Interviewer: The target is a PepSY domain-containing protein from Bacteria.
Target sequence: MPDRTTLCVGDRIRLLAVPACDLAQREREIAAGNVNPNATATVIERIIANDPIVTIERVDKFGAAWFEVEFAEADGIHYHSLTILDDESWERLDP
Starting antibody Fv, VH (H:) then VL (L:), each chain numbered sequentially: VH: QVQLQESGPGLVAPSQSLSITCTVSGFSLSDARLNWVRQPPGKGLEWLGMIFRKGDVAYNSALKSRLSISKDNSKSQVFLKMNSLHTDDTARYYCARSQSFAPRYWGQGTTVTVSS VL: DIVLTQSPASLSASVGETVTITCRASGNLDNKVAWYQQKQGKSPQLLVYYADELADGVPSRFSGSGSGTQYSLKINSLQPDDFGSYYCQHDDQGRITFGGGTKLEIK

Predicted starting complex, target first:
């Protein structure tokens, strides 16, 4: 199982899949009639389809590693911050 | 070692254009977001714009019509162009690499004086 | 656009004192706030980001706090090297705003 506690700023990882918890949350939001169910899952799918390699931008005070991505939208640049989970949805790349 | 260095013209006449180059080392420009920030003498910091990893740009809305930011990943260079200069554009101009939402690694800056 | 108002604009204090600088926003910043120190003639240096997370290498006598529309930078036990200007900063979907700055002078 990948261990996010060893990630440092500047480390590169490959996203392999949408985390199971985000897929489950998407299903719950769909059932509740949410117009935009689980934006995190949608962002991760978009990253994987375009370029699955991301760089760790921040390790927060709780030890969580975060990466950021940006997309050009009709109304400007939108970007998202997402954290890495202790699961098999990602793999570390060598330096 | 992340390093950034600005190079600009020094003295420019009003109504002309300003071009400044930021040369970076210690990281790949294709993995980074780069900001331009200026500081008039004795005054505060003013953000000019940011070029994102894939080349999209966000600009300070008040200055957008006069600004152009671009880059060349293979040369490790980011460029700022500002048109229609006024004496109020006299400032020290910085480039800075973001870590998350915050400009973290700064160049030394280059002073541009707009004077007739 | 979000407006950041820093206070005070200038401040004099003695070595060993504790000072607090505030940053007030025209809208909710959702803790996306950074603080910078700039010494005379030098580039800004990041001190704090995400409201209360110290940047690497920053002494623990610096601390950030706040939520919503009001944030603070606290400097405990002032040292002579803390003299300079301080700025808060926010990022609203890629549009960066700096506060007007606070000049800290040592008495």
């Amino acid at each position: 199982m990948p261990d996010r506690t060893t990630l440092c700023v500047g480390d590169r990882i490959r996203l392999l899949a949408v985390p199971a918890c985000d897929l489950a949350q998407r299903e719950r939001e769909i059932a509740a009639g949410n117009v935009n169910p689980n934006a995190t899952a949608t962002v991760i799918e978009r990253i994987i389809a375009n370029d699955p390699i991301v760089t760790i931008e921040r390790v927060d005070k709780f030890g969580a590693a975060w990466f950021e991505v940006e997309f050009a939208e009709a109304d400007g640049i939108h970007y998202h911050s997402l954290t890495i989970l202790d699961d098999e949805s990602w793999e570390r790349l060598d330096p | 070692q992340v390093q950034l260095q600005e190079s600009g013209p020094g003295l420019v006449a009003p109504s002309q254009s300003l071009s400044i180059t930021c040369t970076v080392s210690g990281f790949s420009l294709s993995d980074a977001r780069l900001n331009w920030v200026r500081q008039p003498p004795g005054k505060g910091l003013e953000w000019l714009g940011m070029i994102f990893r894939k080349g999209d740009v966000a600009y300070n809305s008040a200055l957008k019509s006069r600004l152009s930011i671009s880059k060349d990943n293979s040369k490790s260079q980011v460029f700022l162009k500002m048109n229609s200069l006024h004496t109020d554009d006299t400032a020290r101009y910085y480039c800075a690499r973001s870590q998350s939402f915050a400009p973290r690694y700064w160049g030394q800056g280059t002073t541009v004086t707009v004077s007739s | 656009d979000i407006v950041l108002t820093q206070s005070p604009a200038s401040l004099s204090a003695s070595v060993g004192e504790t000072v607090t600088i505030t940053c007030r926003a025209s809208g909710n910043l959702d803790n996306k706030v950074a603080w910078y120190q700039q010494k005379q003639g030098k580039s800004p240096q990041l001190l704090v980001y995400y409201a209360d997370e110290l940047a690497d290498g920053v002494p623990s006598r610096f601390s950030g706090s706040g939520s919503g529309t009001q944030y603070s930078l606290k400097i405990n036990s002032l040292q002579p090297d803390d003299f300079g200007s301080y700025y808060c900063q926010h990022d609203d979907q890629g549009r960066i705003t700096f506060g007007g700055g606070t000049k800290l002078e040592i008495k």
Every structure and binding effect discussed here is calculated, not measured.

Interviewer: The first step pairs two mutations, H:K54H and H:F101G. Is the H:K54H, H:F101G variant predicted to be the better binder here?

Designer: No, it is predicted worse, so the parent sequence stays. H:K54, in CDR-H2, sits loosely near the target's N50 and E70. H:F101, in CDR-H3, grazes E68 and Y79. The variant has no reliable modelled placement, so its new contacts can't be read. Losing a positive charge near an acid and an aromatic ring near Y79 may both hurt, but the two aren't separated.

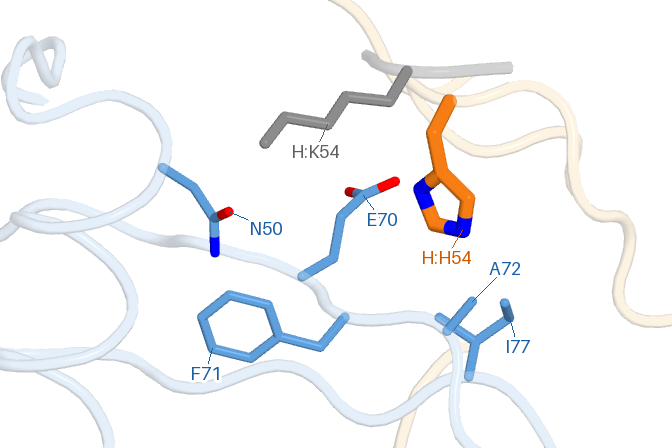
Close-up of H:K54H near the target's N50, E70, F71, A72 and I77, with the old side chain gray, the new one orange and target residues blue. Only one of the repeated predictions is pictured each time, with dashes for its possible hydrogen bonds; the text goes by what most predictions agree on, which may be fewer bonds.

Interviewer: The next step combines H:S100K in CDR-H3 with L:Q93Y in CDR-L3. Assess whether this pair damages binding to the target.

Designer: It does; binding is predicted to suffer, and neither mutation is kept. H:S100 hydrogen-bonds to the target's E57 through its backbone and to E68 through its side chain. L:Q93 only skims I77, H78 and Y79. The model can't place the variant dependably. Lysine's charge should suit the nearby acids, so charge alone doesn't explain the loss; its greater length may be a problem.

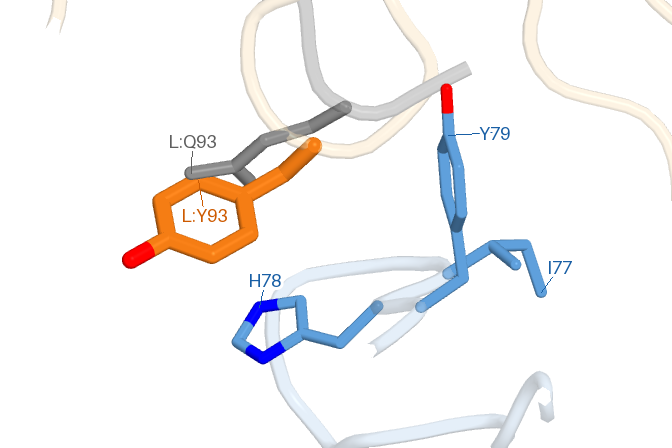
Close-up of L:Q93Y with the target's I77, H78 and Y79.

Interviewer: Now L:I96L, a single mutation in CDR-L3. I'd welcome your opinion on whether it pushes the affinity of the binder up or down.

Designer: Neither direction, by prediction, and the parent sequence is unchanged. Neither isoleucine nor leucine has a steady contact with the target. The two are also similar in size and equally greasy, which probably explains the flat result.

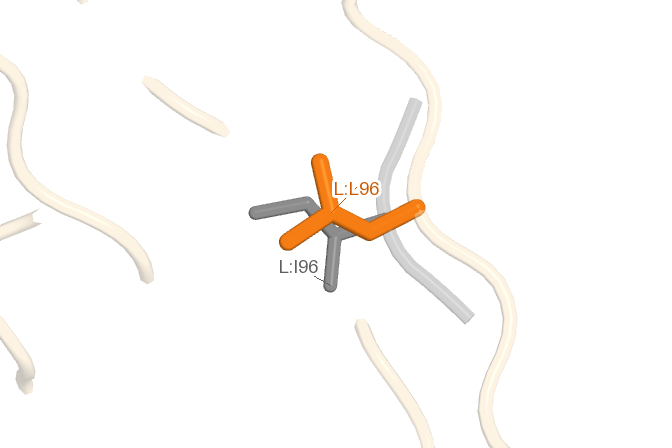
Close-up of L:I96L, with no target residue close enough to be drawn.

Interviewer: Staying in CDR-L3, the step is L:G94S. Is the L:G94S variant predicted to be the better binder here?

Designer: No, it is predicted comparable, so glycine remains. L:G94 just brushes the target's Y79, while the serine side chain hydrogen-bonds to the backbone of I77. One extra polar contact apparently adds too little to change the ranking.

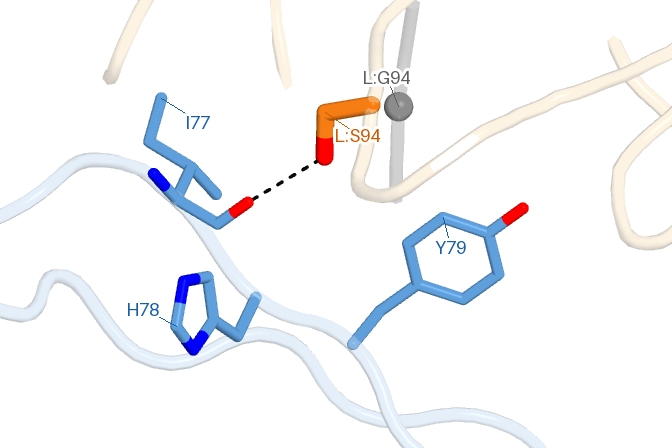
Close-up of L:G94S with the target's I77, H78 and Y79.

Interviewer: Back to CDR-H3 for H:S98I. Assess whether H:S98I damages binding to the target.

Designer: It does; binding is predicted to weaken, and the parent sequence keeps H:S98. That serine lies at the fringe of the contact with the target's E57, and the isoleucine variant gets no trustworthy placement. A greasy side chain gains little beside an acid, which may be the reason in this pose.

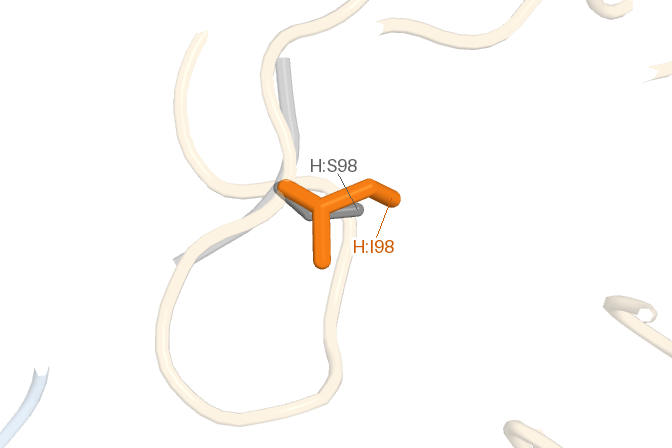
Close-up of H:S98I, with no target residue close enough to be drawn.

Interviewer: L:Q93 comes up again, this time alone, as L:Q93F. Does it push the affinity of the binder up or down?

Designer: Neither direction, it seems from the prediction, and glutamine stays. L:Q93 lightly touches the target's I77, H78 and Y79; phenylalanine touches I77 and Y79 just as lightly. An aromatic ring is evidently tolerated here, but with so little contact it has little to gain.

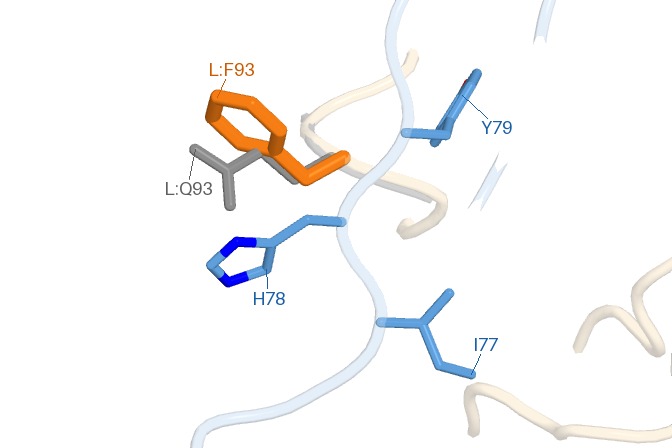
Close-up of L:Q93F with the target's I77, H78 and Y79.

Interviewer: The next mutation is H:P103L, late in CDR-H3. Is the H:P103L variant predicted to be the better binder here?

Designer: Yes, it is predicted better, and H:L103 enters the parent sequence. Neither side chain steadily touches the target, yet the modelled pose shifts. H:R33 now forms salt bridges with both E68 and E70, H:F52 reaches H78, and H:R53 trades its salt bridge with E70 for one with E68. H:S100 loses its hydrogen bonds to E57 and E68. Leucine frees the backbone from proline's rigidity, which may permit the shift, though the contacts don't prove it.

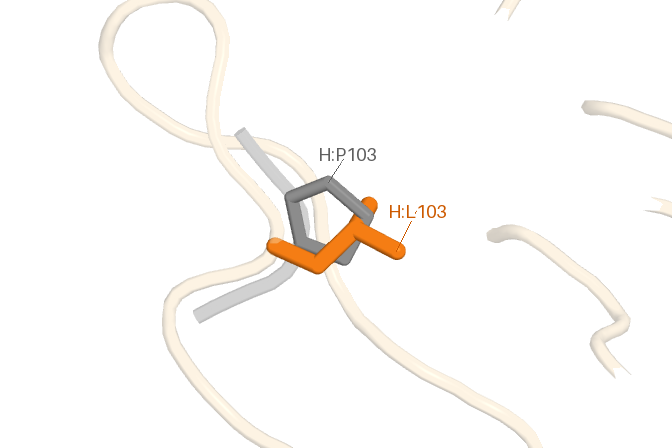
Close-up of H:P103L, with the old binder laid onto the new pose and no target residue close enough to be drawn.

Interviewer: From that parent, the step joins H:R33F in CDR-H1 with H:S98L in CDR-H3. Assess whether the pair damages binding to the target.

Designer: It doesn't; binding is predicted to improve, and both mutations carry forward. H:R33 gives up its salt bridges with the target's E68 and E70, but H:F33 lies against both and against Y79. H:L98 also reaches Y79, where serine had no steady contact, and H:M50 joins them. On the light chain, L:D52 loses its salt bridge with K61. The likely gain is a greasy cluster around Y79, though credit can't be divided between the two.

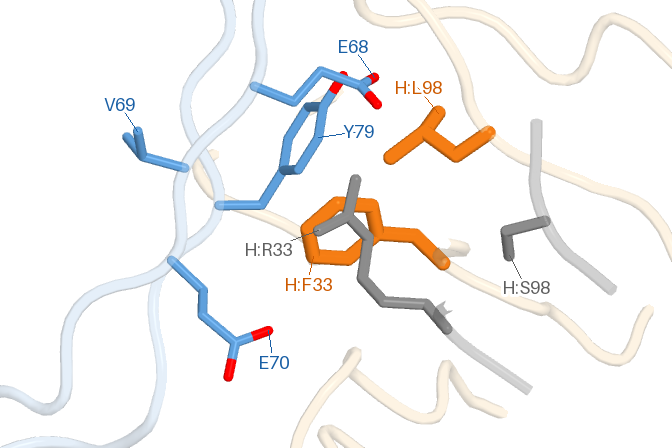
Close-up of H:R33F and H:S98L with the target's E68, V69, E70 and Y79.

Interviewer: Three mutations come together next: H:F52I and H:V57P in CDR-H2, and L:Y49R in the light-chain framework. Do they push the affinity of the binder up or down?

Designer: Down, and by a large predicted margin, so none is kept. H:F52 covers the target's E70, I77, H78 and Y79, H:V57 grazes I77, and L:Y49 stacks against and hydrogen-bonds to R58. No firm pose emerges for the variant. L:Y49R sets positive charge against R58, and H:F52I removes a broad ring; either could contribute.

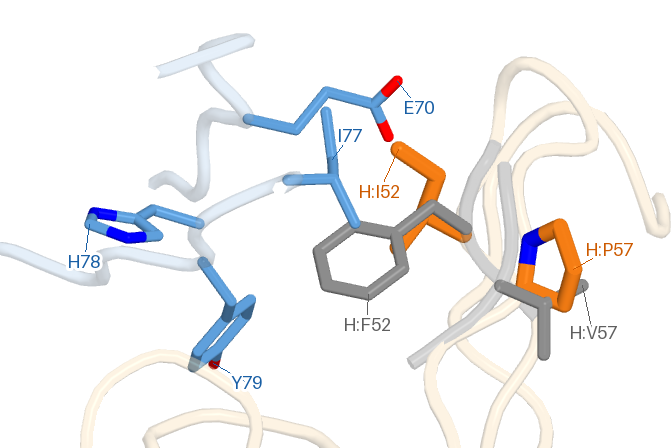
Close-up of H:F52I and H:V57P, laid onto the earlier design's pose, with the target's E70, I77, H78 and Y79.

Interviewer: The step now is H:S100H with H:R104W, both in CDR-H3. Is this variant predicted to be the better binder here?

Designer: No, it is predicted far worse, and the parent sequence stands. Oddly, the contacts mostly survive. Histidine keeps serine's hydrogen bond to the target's R58, its contact with W66 and the backbone hydrogen bonds to E68 and Y79. Tryptophan still covers R58, where H:R104 had placed like charges together. The contacts don't explain the drop.

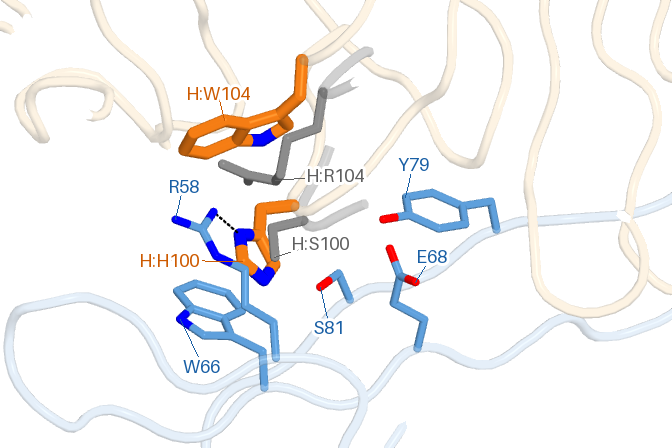
Close-up of H:S100H and H:R104W with the target's R58, W66, E68, Y79 and S81.

Interviewer: Next is H:R97E, at the start of CDR-H3. Assess whether H:R97E damages binding to the target.

Designer: It does; binding is predicted to suffer badly, and arginine is retained. H:R97 forms a salt bridge with the target's E57. Glutamate would replace that attraction with repulsion, the probable reason the variant has no dependable pose.

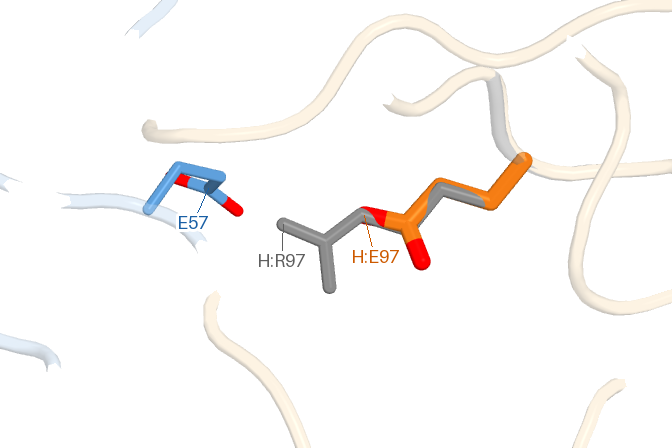
Close-up of H:R97E, laid onto the earlier design's pose, with the target's E57.

Interviewer: Another triple: H:D31K in CDR-H1, H:F101Y in CDR-H3 and L:Q93S in CDR-L3. Do they push the affinity of the binder up or down?

Designer: Up, by prediction, and all three join the parent sequence. H:D31 sat near the target's acidic E57; lysine has no steady contact. H:Y101 leaves W66 but keeps its ring on Y79 and S81, adds H80, and hydrogen-bonds to the backbone of S81. L:S93 swaps a hydrogen bond to H78 for one to N38, keeping its backbone pairing with Y79. Tyrosine's added hydroxyl may help, but the mutations aren't tested apart.

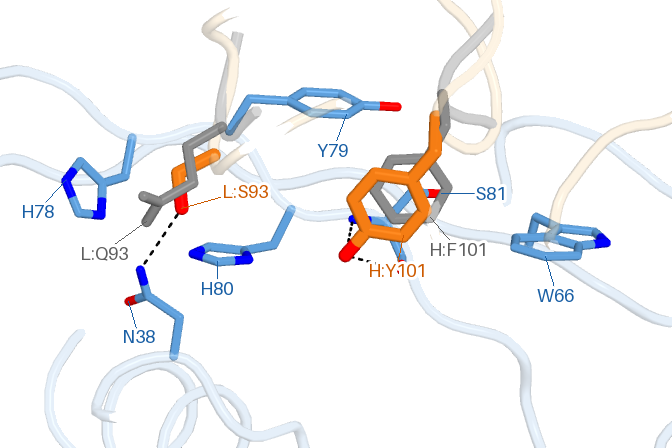
Close-up of L:Q93S and H:F101Y with the target's N38, W66, H78, Y79, H80 and S81.

Interviewer: Two of those CDR-H3 positions change again, as H:L98A and H:Y101D. Is this variant predicted to be the better binder here?

Designer: No, it is predicted far worse, so leucine and tyrosine stay. H:A98 still touches the target's Y79, with a smaller side chain. H:D101 keeps only a hydrogen bond to S81, losing the contacts with Y79 and H80. New hydrogen bonds from H:Q99, H:S100 and L:D91 evidently don't compensate. Lost greasy and aromatic surface is the likely cause, shared between the two.

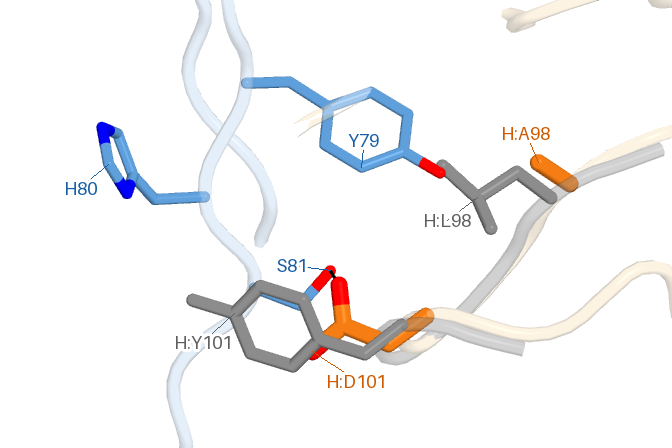
Close-up of H:Y101D and H:L98A with the target's Y79, H80 and S81.

Interviewer: The step moves to CDR-H2 with H:A58T. Assess whether H:A58T damages binding to the target.

Designer: It doesn't; binding is predicted to hold steady, and alanine remains. H:A58 has no steady contact, and threonine merely grazes the target's I77. H:Y101 gains a hydrogen bond to H80, without a visible benefit. The position is probably too peripheral to matter much.

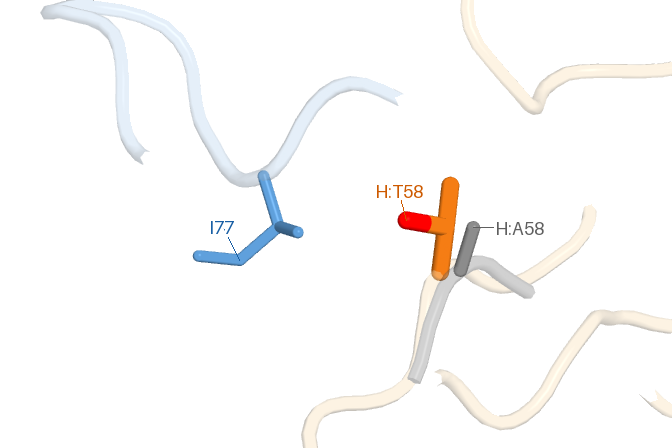
Close-up of H:A58T with the target's I77.

Interviewer: Now H:Q99L and H:R104N in CDR-H3, together with L:I96L in CDR-L3. Do they push the affinity of the binder up or down?

Designer: Neither direction, by prediction, and the parent sequence is unchanged. H:L99 rests against the target's R58, and H:N104 hydrogen-bonds to it, removing arginine's like charge. L:L96 again has no steady contact. Meanwhile H:R53 loses its salt bridge with E68 and L:Y49 its hydrogen bond to R58. Gains and losses may simply cancel.

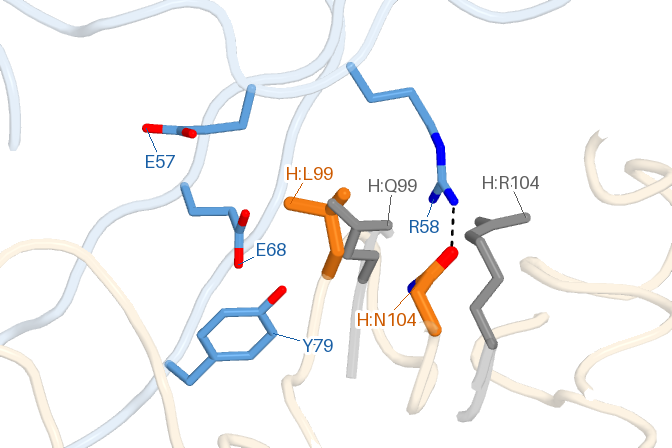
Close-up of H:Q99L and H:R104N with the target's E57, R58, E68 and Y79.

Interviewer: The next pair is H:F52W in CDR-H2 and L:S93R in CDR-L3. Is this variant predicted to be the better binder here?

Designer: No, it is predicted worse, and neither mutation is kept. H:W52 still covers the target's E70, I77 and Y79 but leaves H78. L:R93 gains a salt bridge with D75 yet loses serine's hydrogen bond to N38. Elsewhere, H:M50 loses Y79 and L:R95 loses its hydrogen bond to the I77 backbone. The larger side chains may disturb their neighbours, with the blame unassigned.

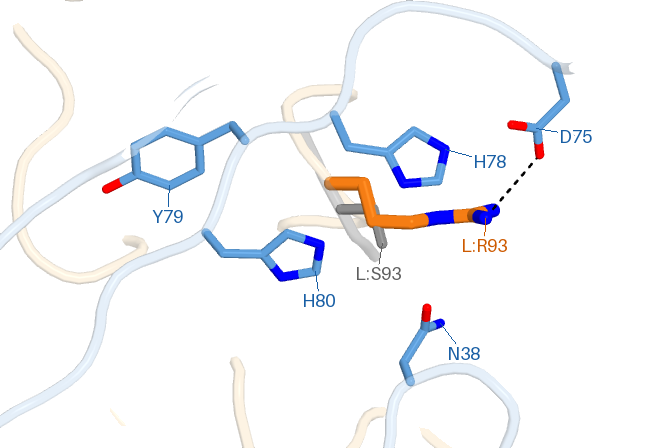
Close-up of L:S93R with the target's N38, D75, H78, Y79 and H80.

Interviewer: Which sequence stands as the overall best?

Designer: The one carrying H:D31K, H:R33F, H:S98L, H:F101Y, H:P103L and L:Q93S. It is predicted to bind far better than the start, with moderate confidence in its modelled interface.
Best design, VH and VL: VH: QVQLQESGPGLVAPSQSLSITCTVSGFSLSKAFLNWVRQPPGKGLEWLGMIFRKGDVAYNSALKSRLSISKDNSKSQVFLKMNSLHTDDTARYYCARLQSYALRYWGQGTTVTVSS VL: DIVLTQSPASLSASVGETVTITCRASGNLDNKVAWYQQKQGKSPQLLVYYADELADGVPSRFSGSGSGTQYSLKINSLQPDDFGSYYCQHDDSGRITFGGGTKLEIK

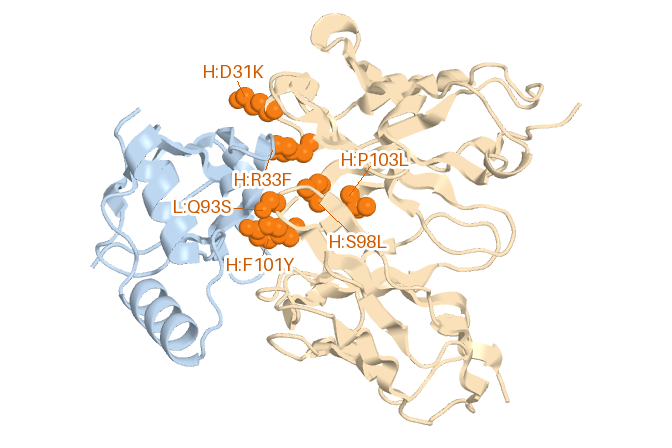
The whole final complex, with the target pale blue, the binder pale orange and the side chains that differ from the start shown as orange spheres.

Interviewer: So what does this target want from a binder?

Designer: The predictions favor a greasy, aromatic heavy-chain surface around the target's Y79. H:F33, H:M50, H:F52 and H:L98 supply it, with H:F52 also covering I77 and H78. At H:98, context matters: isoleucine fares worse in the original pose, while leucine arrives with H:R33F in the shifted one. H:101 favors an aromatic side chain that can also hydrogen-bond; glycine and aspartate both appear in losing pairs.

Charge needs matching. The target's E68 and E70 suit H:R53, and reversing H:R97, which faced E57 when tested, is costly. Around R58, L:Y49 offers a ring and a hydrogen bond, while arginine there belongs to a badly losing triple. H:S100 is best left small, since lysine and histidine both appear in losing pairs, though neither is tested alone.

At L:93, small, polar serine fits the best design. Phenylalanine is neutral in the original pose, and tyrosine and arginine lose only in company. L:I96L, L:G94S and H:A58T offer little leverage. H:P103L is the reminder that a residue without steady target contact can still matter, perhaps by changing how the loop sits.

What to avoid, then, is reversed charge beside E57, lost aromatic surface around Y79, and the assumption that one more hydrogen bond or salt bridge must help.